The target was an FMN-binding domain-containing protein from Alkaliphilus.

Target sequence: MKRGYRLIKSLYYTIIFLTTIFLIGCTSTYSGKVPAIIQEELMEGDEAYNLAKYKTDNITYVYHVKRSTGEEVIIQLAEGEGYKDTIHLLVVISVTNNSLAKVMVLEHTETASYGGYVTESWFLDRFIGKKTNKQLVAAKIATKNPEEVSIITGATVTSEAVINAVNSCIENFQMIKEGELQ

Starting minibinder sequence: QNNYDSKNYKKGTIIIDYKDGEQIFKPFYIPKSLSGEERNEFLEKVHKEAVKAAKEPGDVDDDDVEIEV

Computed backbone of the complex, before any changes:
């Protein structure tokens, strides 16, 4: 039978090992819980609340982010049906301003091969500042109304897919406001 | 408003699963210069502080708070 000193040393090593495994388990991660793009959107002092109950057929992730500045946004990862490919979007809506703050096509989630211009900032910036009290409308010519978004000539289907996906996020935002942000 | 540069720091995420089903994410930053036991001690401290902070507004156990780096 081994001496009590060896047994005590073995117990200490077991306790340290179990403590280490627990801490590693806490840091070894369930990497699917937070999409990398959402982690990139969070800044120091931010808190993101998972609004999983507001997922829809084409909105796969929904977060309420409270910034350390006091600003609040709703971040949604949405899908639009492009010409041949699914278009993956990050859509950020300002709670304070009730307006679109950001629309981005995720490079790793496919740009439509026919309408790849929808990834360009000169197109996507047309969404910034649009109010969320109305659905956006595609415009083929110069815009006349604030809810109108000029589409890309030669990429009508793809442009409209982006607009439709953003409109889904606007509709979902209204539901979130009614249910969560009273 | 990120005070931590990516040259010297890696961003991680604190994940809090409250008993009522609410889930919250918070960023944290770890110096890239840490390795081995120093890194483990830093992460243990981050976890301990996160658990303490999370218990103020709601009901959580230590196992309900995870750290992802």
């Amino acid at each position: 039978m081994k001496r009590g000193y060896r047994l005590i040393k073995s117990l200490y090593y077991t306790i340290i090992f179990l403590t280490t495994i627990f801490l590693i388990g806490c840091t070894s991660t369930y990497s699917g819980k937070v999409p990398a793009i959402i982690q990139e959107e969070l800044m120091e002092g931010d808190e993101a609340y998972n609004l999983a109950k507001y997922k829809t057929d084409n909105i796969t992730y929904v977060y309420h982010v409270k910034r350390s500045t006091g600003e609040e946004v709703i971040i949604q990862l949405a899908e639009g049906e492009g010409y041949k490919d699914t278009i993956h979007l990050l859509v950020v809506i300002s709670v304070t301003n009730n307006s679109l703050a950001k629309v981005m096509v995720l490079e790793h989630t496919e740009t439509a091969s026919y309408g790849g211009y929808v990834t360009e900032s000169w197109f996507l910036d047309r969404f910034i500042g649009k109010k969320t009290n109305k659905q956006l409308v595609a415009a083929k010519i110069a815009t006349k109304n604030p809810e109108e978004v000029s589409i890309i000539t030669g990429a009508t289907v793809t442009s409209e897919a982006v607009i439709n996906a953003v409109n889904s996020c606007i509709e979902n935002f209204q539901m979130i406001k009614e249910g969560e942000l009273q | 408003q990120n005070n931590y540069d990516s040259k010297n720091y890696k961003k991680g995420t604190i994940i809090i699963d409250y008993k009522d089903g609410e889930q919250i994410f918070k960023p944290f930053y770890i110096p890239k210069s840490l390795s081995g036991e120093e890194r483990n001690e830093f992460l243990e401290k981050v976890h301990k502080e996160a658990v303490k902070a999370a218990k103020e507004p709601g009901d959580v156990d230590d196992d309900d708070v995870e750290i992802e780096v």

All structures were computed, and every effect on binding was a prediction drawn from the modelled interface rather than a measurement.

The first mutant carried p.Glu68Gln, in the binder's third strand, where the glutamate had rested against target Ser31 and hydrogen-bonded to its backbone. The mutation improved predicted affinity, and this mutant became the parent, the best design so far. Gln68 formed hydrogen bonds with the backbone of target Val34 and with Gln39, while binder Lys11 gained a backbone hydrogen bond to Gln39 and binder Thr13 met Val34. A neutral amide can both donate and accept hydrogen bonds, which probably suited these partners better than a carboxylate.

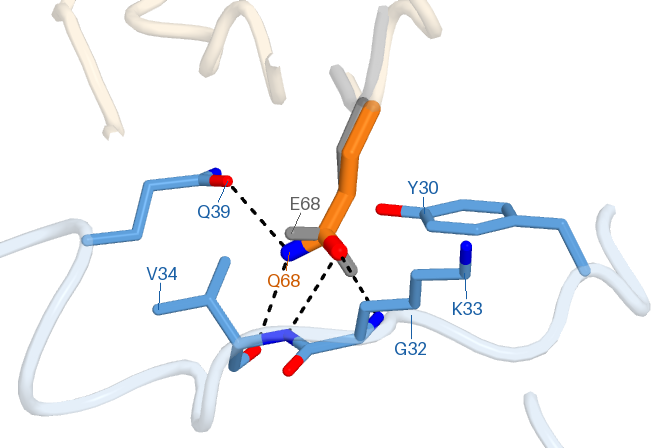
The p.Glu68Gln site near target Lys33, Val34 and Gln39, with the old binder laid onto the new pose, the old side chain gray, the new one orange and target residues blue. The close-ups each come from a single predicted structure, whose polar contacts are dashed; the text goes by what most predictions agree on, which may be fewer bonds.

The next mutant combined p.Asn3Glu, p.Lys11Arg and p.Ile15Val. Asn3, in the amino-terminal loop, had only grazed target Glu44, and Ile15, in the first strand, had grazed target Lys33. Lys11, in the same strand, had lain against target Gln39 and hydrogen-bonded to the backbone of Gln39, Glu40 and Leu42. This mutant was predicted to be a far worse binder than the parent and was discarded. It could not be placed reliably on the target. Arginine may have fitted the backbone oxygens less well than lysine, or Glu3 may have been repelled by Glu44, but the effects could not be separated.

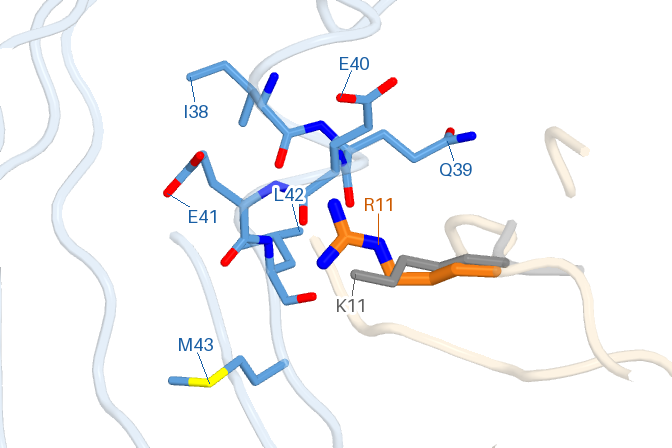
The p.Lys11Arg site, overlaid on the parent's pose, with target Gln39, Glu40 and Leu42.

Another mutant joined p.Asn3Glu to p.Phe25Glu and p.Glu66Ile. Asn3 lay at the fringe by target Glu44, and Glu66, in the third strand, had no persistent contact in the parent. Phe25, in the second strand, had packed against target Val34, Ala48, Asn50 and Tyr63 and paired its backbone with Ala48. When these mutations were introduced, predicted binding declined sharply, and the parent was kept. No dependable pose emerged. Placing a charge in a largely hydrophobic pocket was the likeliest cause, although p.Phe25Glu was not tested alone.

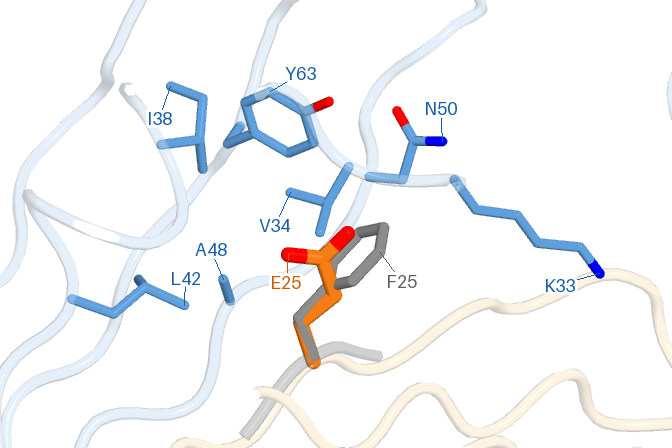
The p.Phe25Glu site, overlaid on the parent's pose, with target Val34, Ala48, Asn50 and Tyr63.

Three consecutive second-strand residues were then changed by p.Gln23Glu, p.Ile24Val and p.Phe25Leu. Gln23 had packed against target Asn50 and bonded to it through both backbone and side chain, Ile24 had leaned on target Tyr49, and Phe25 had occupied the pocket. The model indicated improved binding, and all three mutations passed into the new parent. Glu23 and Val24 preserved their predecessors' contacts. Leu25 kept the backbone pairing and the packing with Val34, Ala48 and Tyr63, but exchanged Asn50 for target Leu42. Binder Gln68 also came to rest on Val34, while Thr13 left it. Leucine may have matched the pocket's hydrophobic walls better, but the gain belonged to the set as a whole.

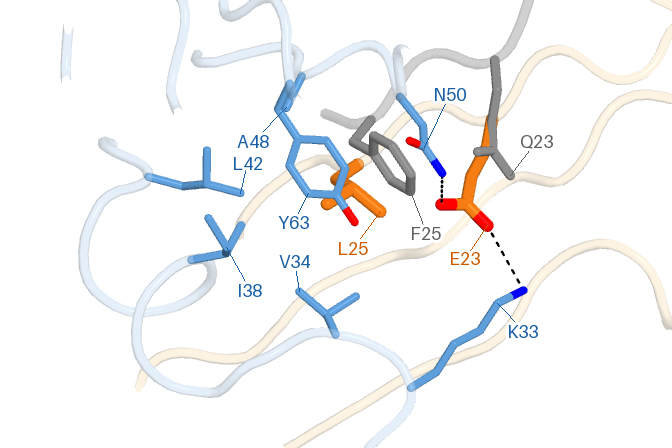
The p.Phe25Leu and p.Gln23Glu sites with target Val34, Leu42, Ala48, Asn50 and Tyr63.

The mutation p.Leu25Met replaced the leucine lying among target Val34, Leu42, Ala48 and Tyr63. It was predicted to destabilize the complex greatly and was not retained. Met25 lost the contact with Leu42 and kept the rest. Hydrophobicity alone was apparently insufficient, and a flexible, unbranched chain may have filled the pocket less snugly.

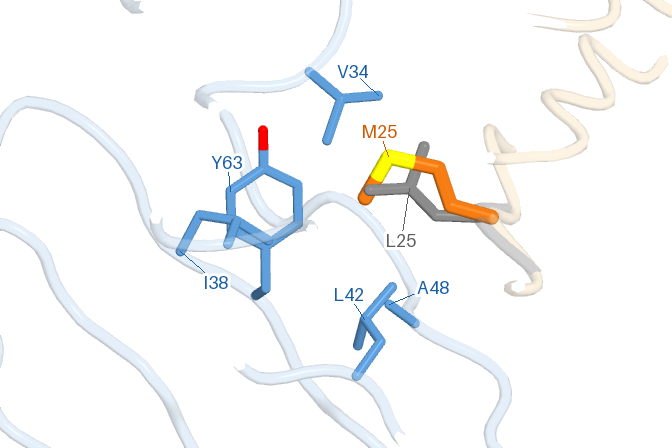
The p.Leu25Met site with target Val34, Leu42, Ala48 and Tyr63.

In p.Glu23Val, the residue replaced had packed against target Asn50 and made both backbone and side-chain hydrogen bonds to it. Following this mutation, the binder was expected to hold the target far less tightly, so the parent stood. Val23 kept the backbone pairing and packing but could not supply the side-chain bond. The pose shifted, binder Lys11 lost its packing and backbone hydrogen bond with target Gln39, and binder Gln68 no longer packed against Val34. The polar contact with Asn50 may therefore have helped to position the whole binder.

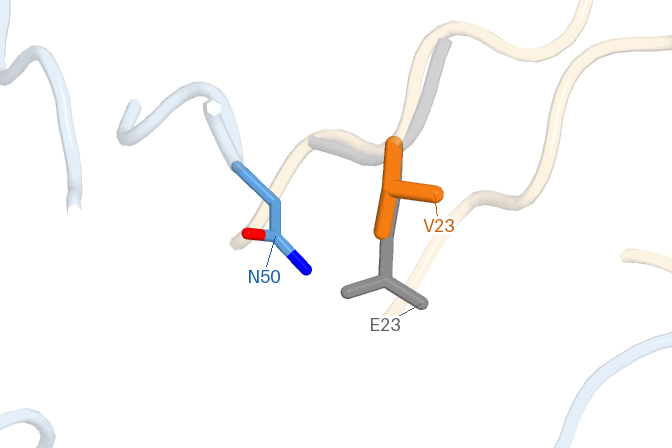
The p.Glu23Val site beside target Asn50, with the old binder laid onto the new pose.

The same glutamate, the partner of target Asn50, was next replaced in p.Glu23Arg. This mutation severely weakened predicted affinity and was dropped. The bound position became uncertain, so no new contacts could be assigned. Arginine can form hydrogen bonds, but its length and positive charge were plausibly unsuitable near target Lys33, where neutral glutamine and acidic glutamate had both been accommodated.

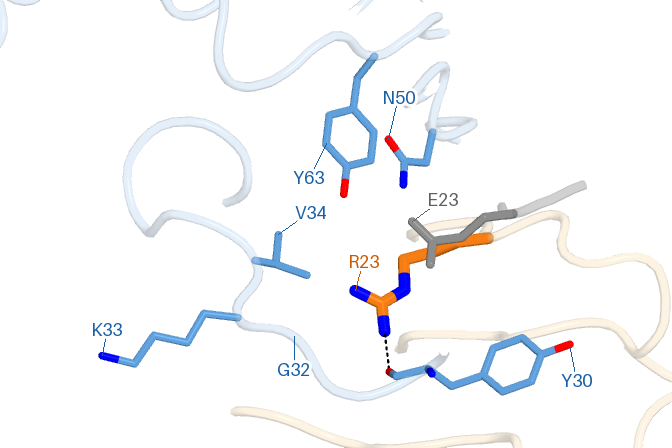
The p.Glu23Arg site with target Lys33, Val34, Asn50 and Tyr63.

A further mutant carried p.Lys11Pro, p.Glu23Asn and p.Pro27Glu. Lys11 had bonded to target Gln39, Glu40 and Leu42, Glu23 had engaged target Asn50, and Pro27, in the second strand, had packed against target Leu42 and Asp46. The mutant was computed to be a much poorer binder than the parent, which remained in place. It yielded no trustworthy pose, and any of the mutations could have contributed. Proline lacks both lysine's amine and a backbone amide hydrogen, asparagine has a shorter reach than glutamate, and Glu27 brought a negative charge toward an acidic loop.

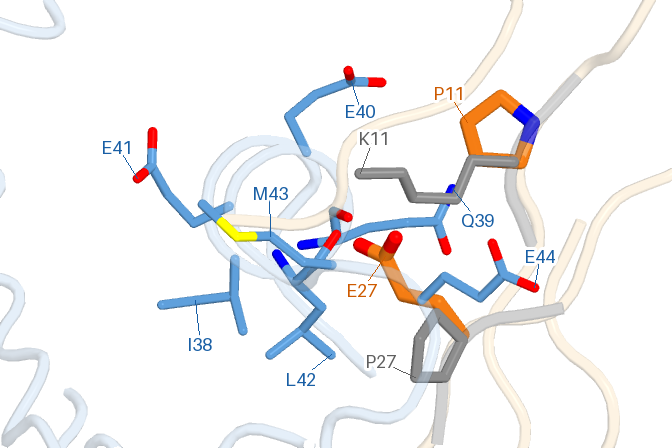
The p.Lys11Pro and p.Pro27Glu sites, overlaid on the parent's pose, with target Gln39, Glu40, Leu42 and Glu44.

The mutation p.Asn40Phe altered the binder's helix, at a residue with no lasting target contact. When it was introduced, modelled binding fell steeply, and it was not carried forward. Phe40 made no lasting contact either, so the contacts did not explain the loss.

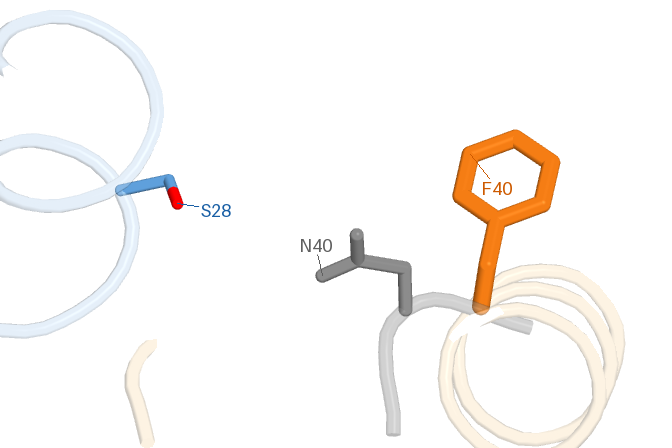
The p.Asn40Phe site with target Ser28.

The mutations p.Gly12Ala, p.Pro27Arg and p.Leu43Ala were tested together. Gly12, in the first strand, had brushed target Gln39, Pro27 had rested on target Leu42 and Asp46, and Leu43, in the binder's helix, had no regular contact with the target. The model reported badly impaired binding, and the parent was retained. No convincing complex was obtained. Both charged replacements of Pro27 had thus fared poorly, which hinted at a need for compact nonpolar packing. Neither was isolated, however, and the alanines may have disturbed the binder's own fold.

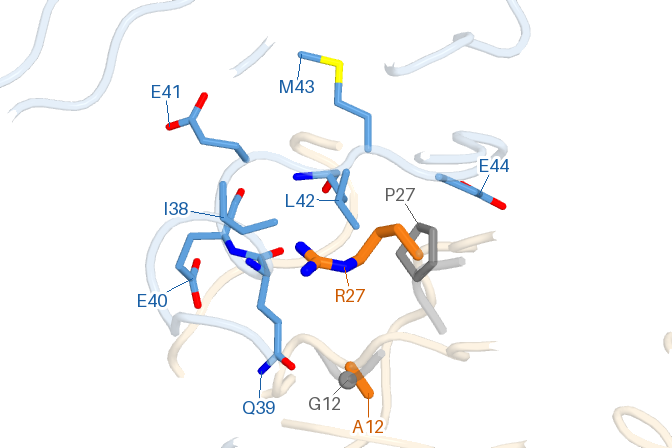
The p.Pro27Arg and p.Gly12Ala sites, overlaid on the parent's pose, with target Gln39, Leu42 and Glu44.

The following mutant comprised p.Gln1Arg, p.Val24Asn and p.Leu25Tyr. Terminal Gln1 had scarcely reached target Glu44, Val24 had packed against target Tyr49, and Leu25 had filled the pocket beside Val34 and Tyr63. The predicted outcome was a strongly destabilized complex, and the mutant was set aside. Its placement was unresolved. Asparagine favors strands less than valine and offers little nonpolar surface, while tyrosine may have pushed a hydroxyl into a pocket that had accepted phenylalanine. Either could have accounted for the loss.

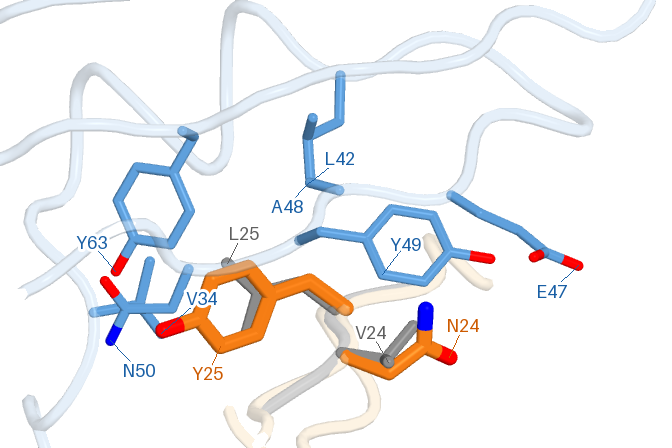
The p.Leu25Tyr and p.Val24Asn sites, overlaid on the parent's pose, with target Val34, Leu42, Tyr49 and Tyr63.

Next came p.Gly12Phe, p.Glu22Leu and p.Val24Ile. Gly12 had made only glancing contact with target Gln39, whereas the second-strand residues Glu22 and Val24 had both lain against target Tyr49. With these mutations, the binder was expected to bind far less tightly, and none was kept. The model did not settle on a pose. Because isoleucine had occupied position 24 in earlier parents, suspicion fell more on the other two mutations, particularly the bulky ring introduced where glycine had no side chain.

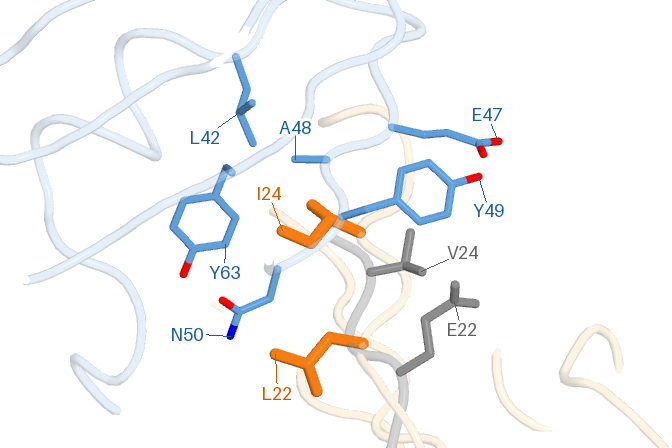
The p.Val24Ile and p.Glu22Leu sites, overlaid on the parent's pose, with target Ala48, Tyr49 and Asn50.

The mutation p.Leu25Ile substituted an isomer for the leucine touching target Val34, Leu42, Ala48 and Tyr63. It weakened predicted affinity, though less drastically than methionine had, and the parent was unchanged. Ile25 retained Val34, Tyr63 and the backbone pairing but no longer packed against Leu42 or Ala48. As the pose moved, binder Lys11 and Thr13 each lost a hydrogen bond to target Gln39, and binder Pro27 left Asp46. Branching closer to the backbone probably kept the side chain from spanning the pocket.

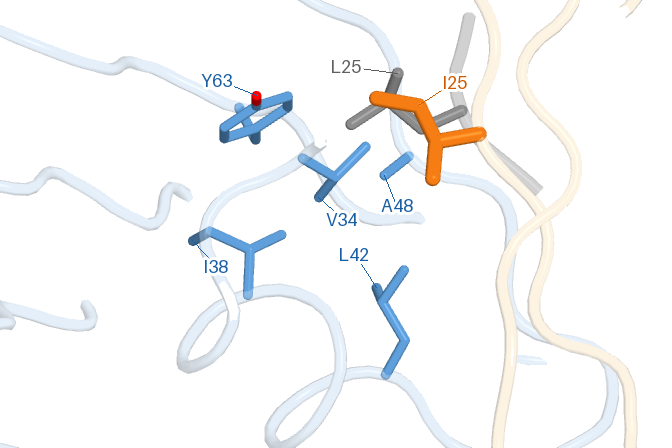
The p.Leu25Ile site with target Val34, Leu42, Ala48 and Tyr63.

One mutation in each strand was then combined: p.Thr13Val, p.Glu22Val and p.Glu66Met. Thr13 had packed against and hydrogen-bonded to target Gln39, Glu22 had rested on target Tyr49, and Glu66 had only skimmed target Ser31 and Lys33. This mutant was predicted to be a better binder and became the parent. Val13 gave up the hydrogen bond but packed against both Val34 and Gln39, Val22 stayed on Tyr49, and Met66 lay against Lys33. The pose shifted, parting binder Tyr4 from target Glu44 and costing binder Lys11 some of its contact with Gln39. Added nonpolar packing plausibly outweighed these losses, although no single mutation could be credited.

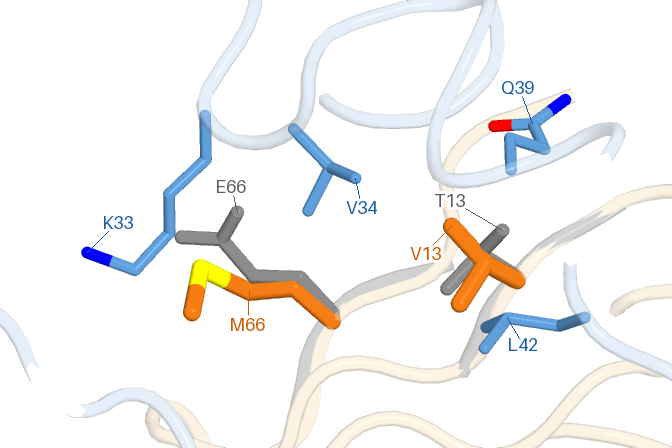
The p.Thr13Val and p.Glu66Met sites with target Lys33, Val34 and Gln39, the old binder being laid onto the new pose.

The mutation p.Asn2Ala changed a residue of the amino-terminal loop that had hydrogen-bonded to the backbone of target Glu40. On its introduction, predicted binding held roughly steady, and the parent was kept. Ala2 made no consistent contact and the pose moved, suggesting that this peripheral bond contributed little.

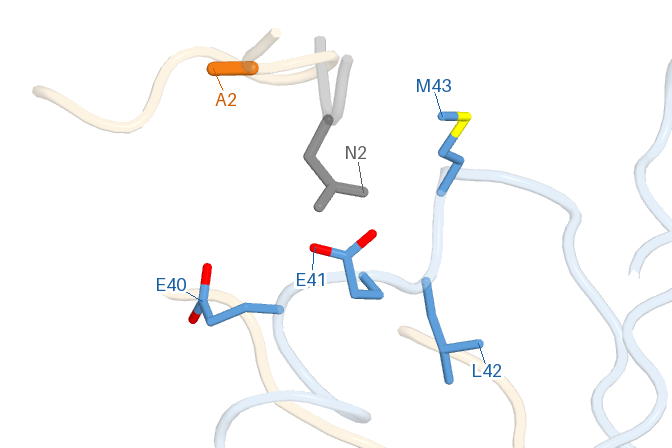
The p.Asn2Ala site with target Glu40, Glu41, Leu42 and Met43.

The best design overall therefore carried p.Thr13Val, p.Glu22Val, p.Gln23Glu, p.Ile24Val, p.Phe25Leu, p.Glu66Met and p.Glu68Gln. Its interface was modelled with confidence, and it was predicted to bind far better than the starting design.

Final minibinder sequence: QNNYDSKNYKKGVIIIDYKDGVEVLKPFYIPKSLSGEERNEFLEKVHKEAVKAAKEPGDVDDDDVMIQV

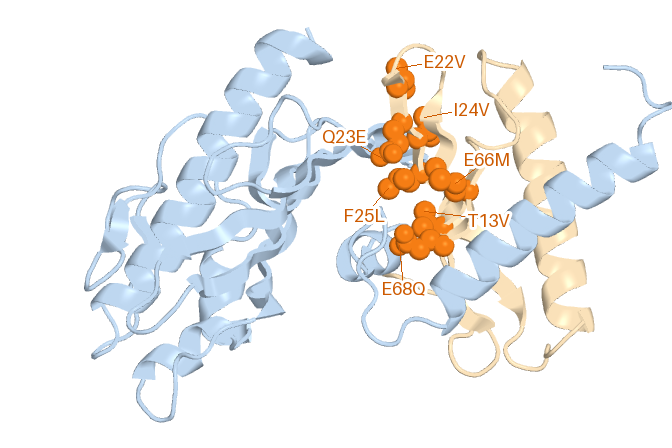
The whole final complex, with the target pale blue, the binder pale orange and the side chains that differed from the start as orange spheres.

The predictions favored a binder whose second strand paired with the target strand at Ala48 and Asn50. Position 25 called for a hydrophobic side chain shaped to the pocket of target Val34, Leu42, Ala48 and Tyr63, with leucine preferred to methionine or isoleucine. Position 23 called for a hydrogen-bonding partner for target Asn50, and in the final design its glutamate also formed a salt bridge with target Lys33. Valines at positions 22 and 24 covered target Tyr49, binder Pro27 lay on Leu42 and Asp46, and binder Lys26 paired with Glu47.

Beside this strand, the favored design used nonpolar Val13, Ile15 and Met66 against the target surface formed by Lys33, Val34 and Gln39. Its polar residues had specific partners on the target: Asp17 met Lys33, Lys11 bonded to the backbone of Glu40 and Leu42, and Gln68 bonded to Gln39 and the backbone of Lys33 and Val34. The predictions argued directly against valine or arginine at position 23, and against phenylalanine at position 40 despite its lack of steady target contact. On the weaker evidence of combined mutations, they also discouraged polar or charged groups at positions 24, 25 and 27, and replacement of Lys11 or Gly12.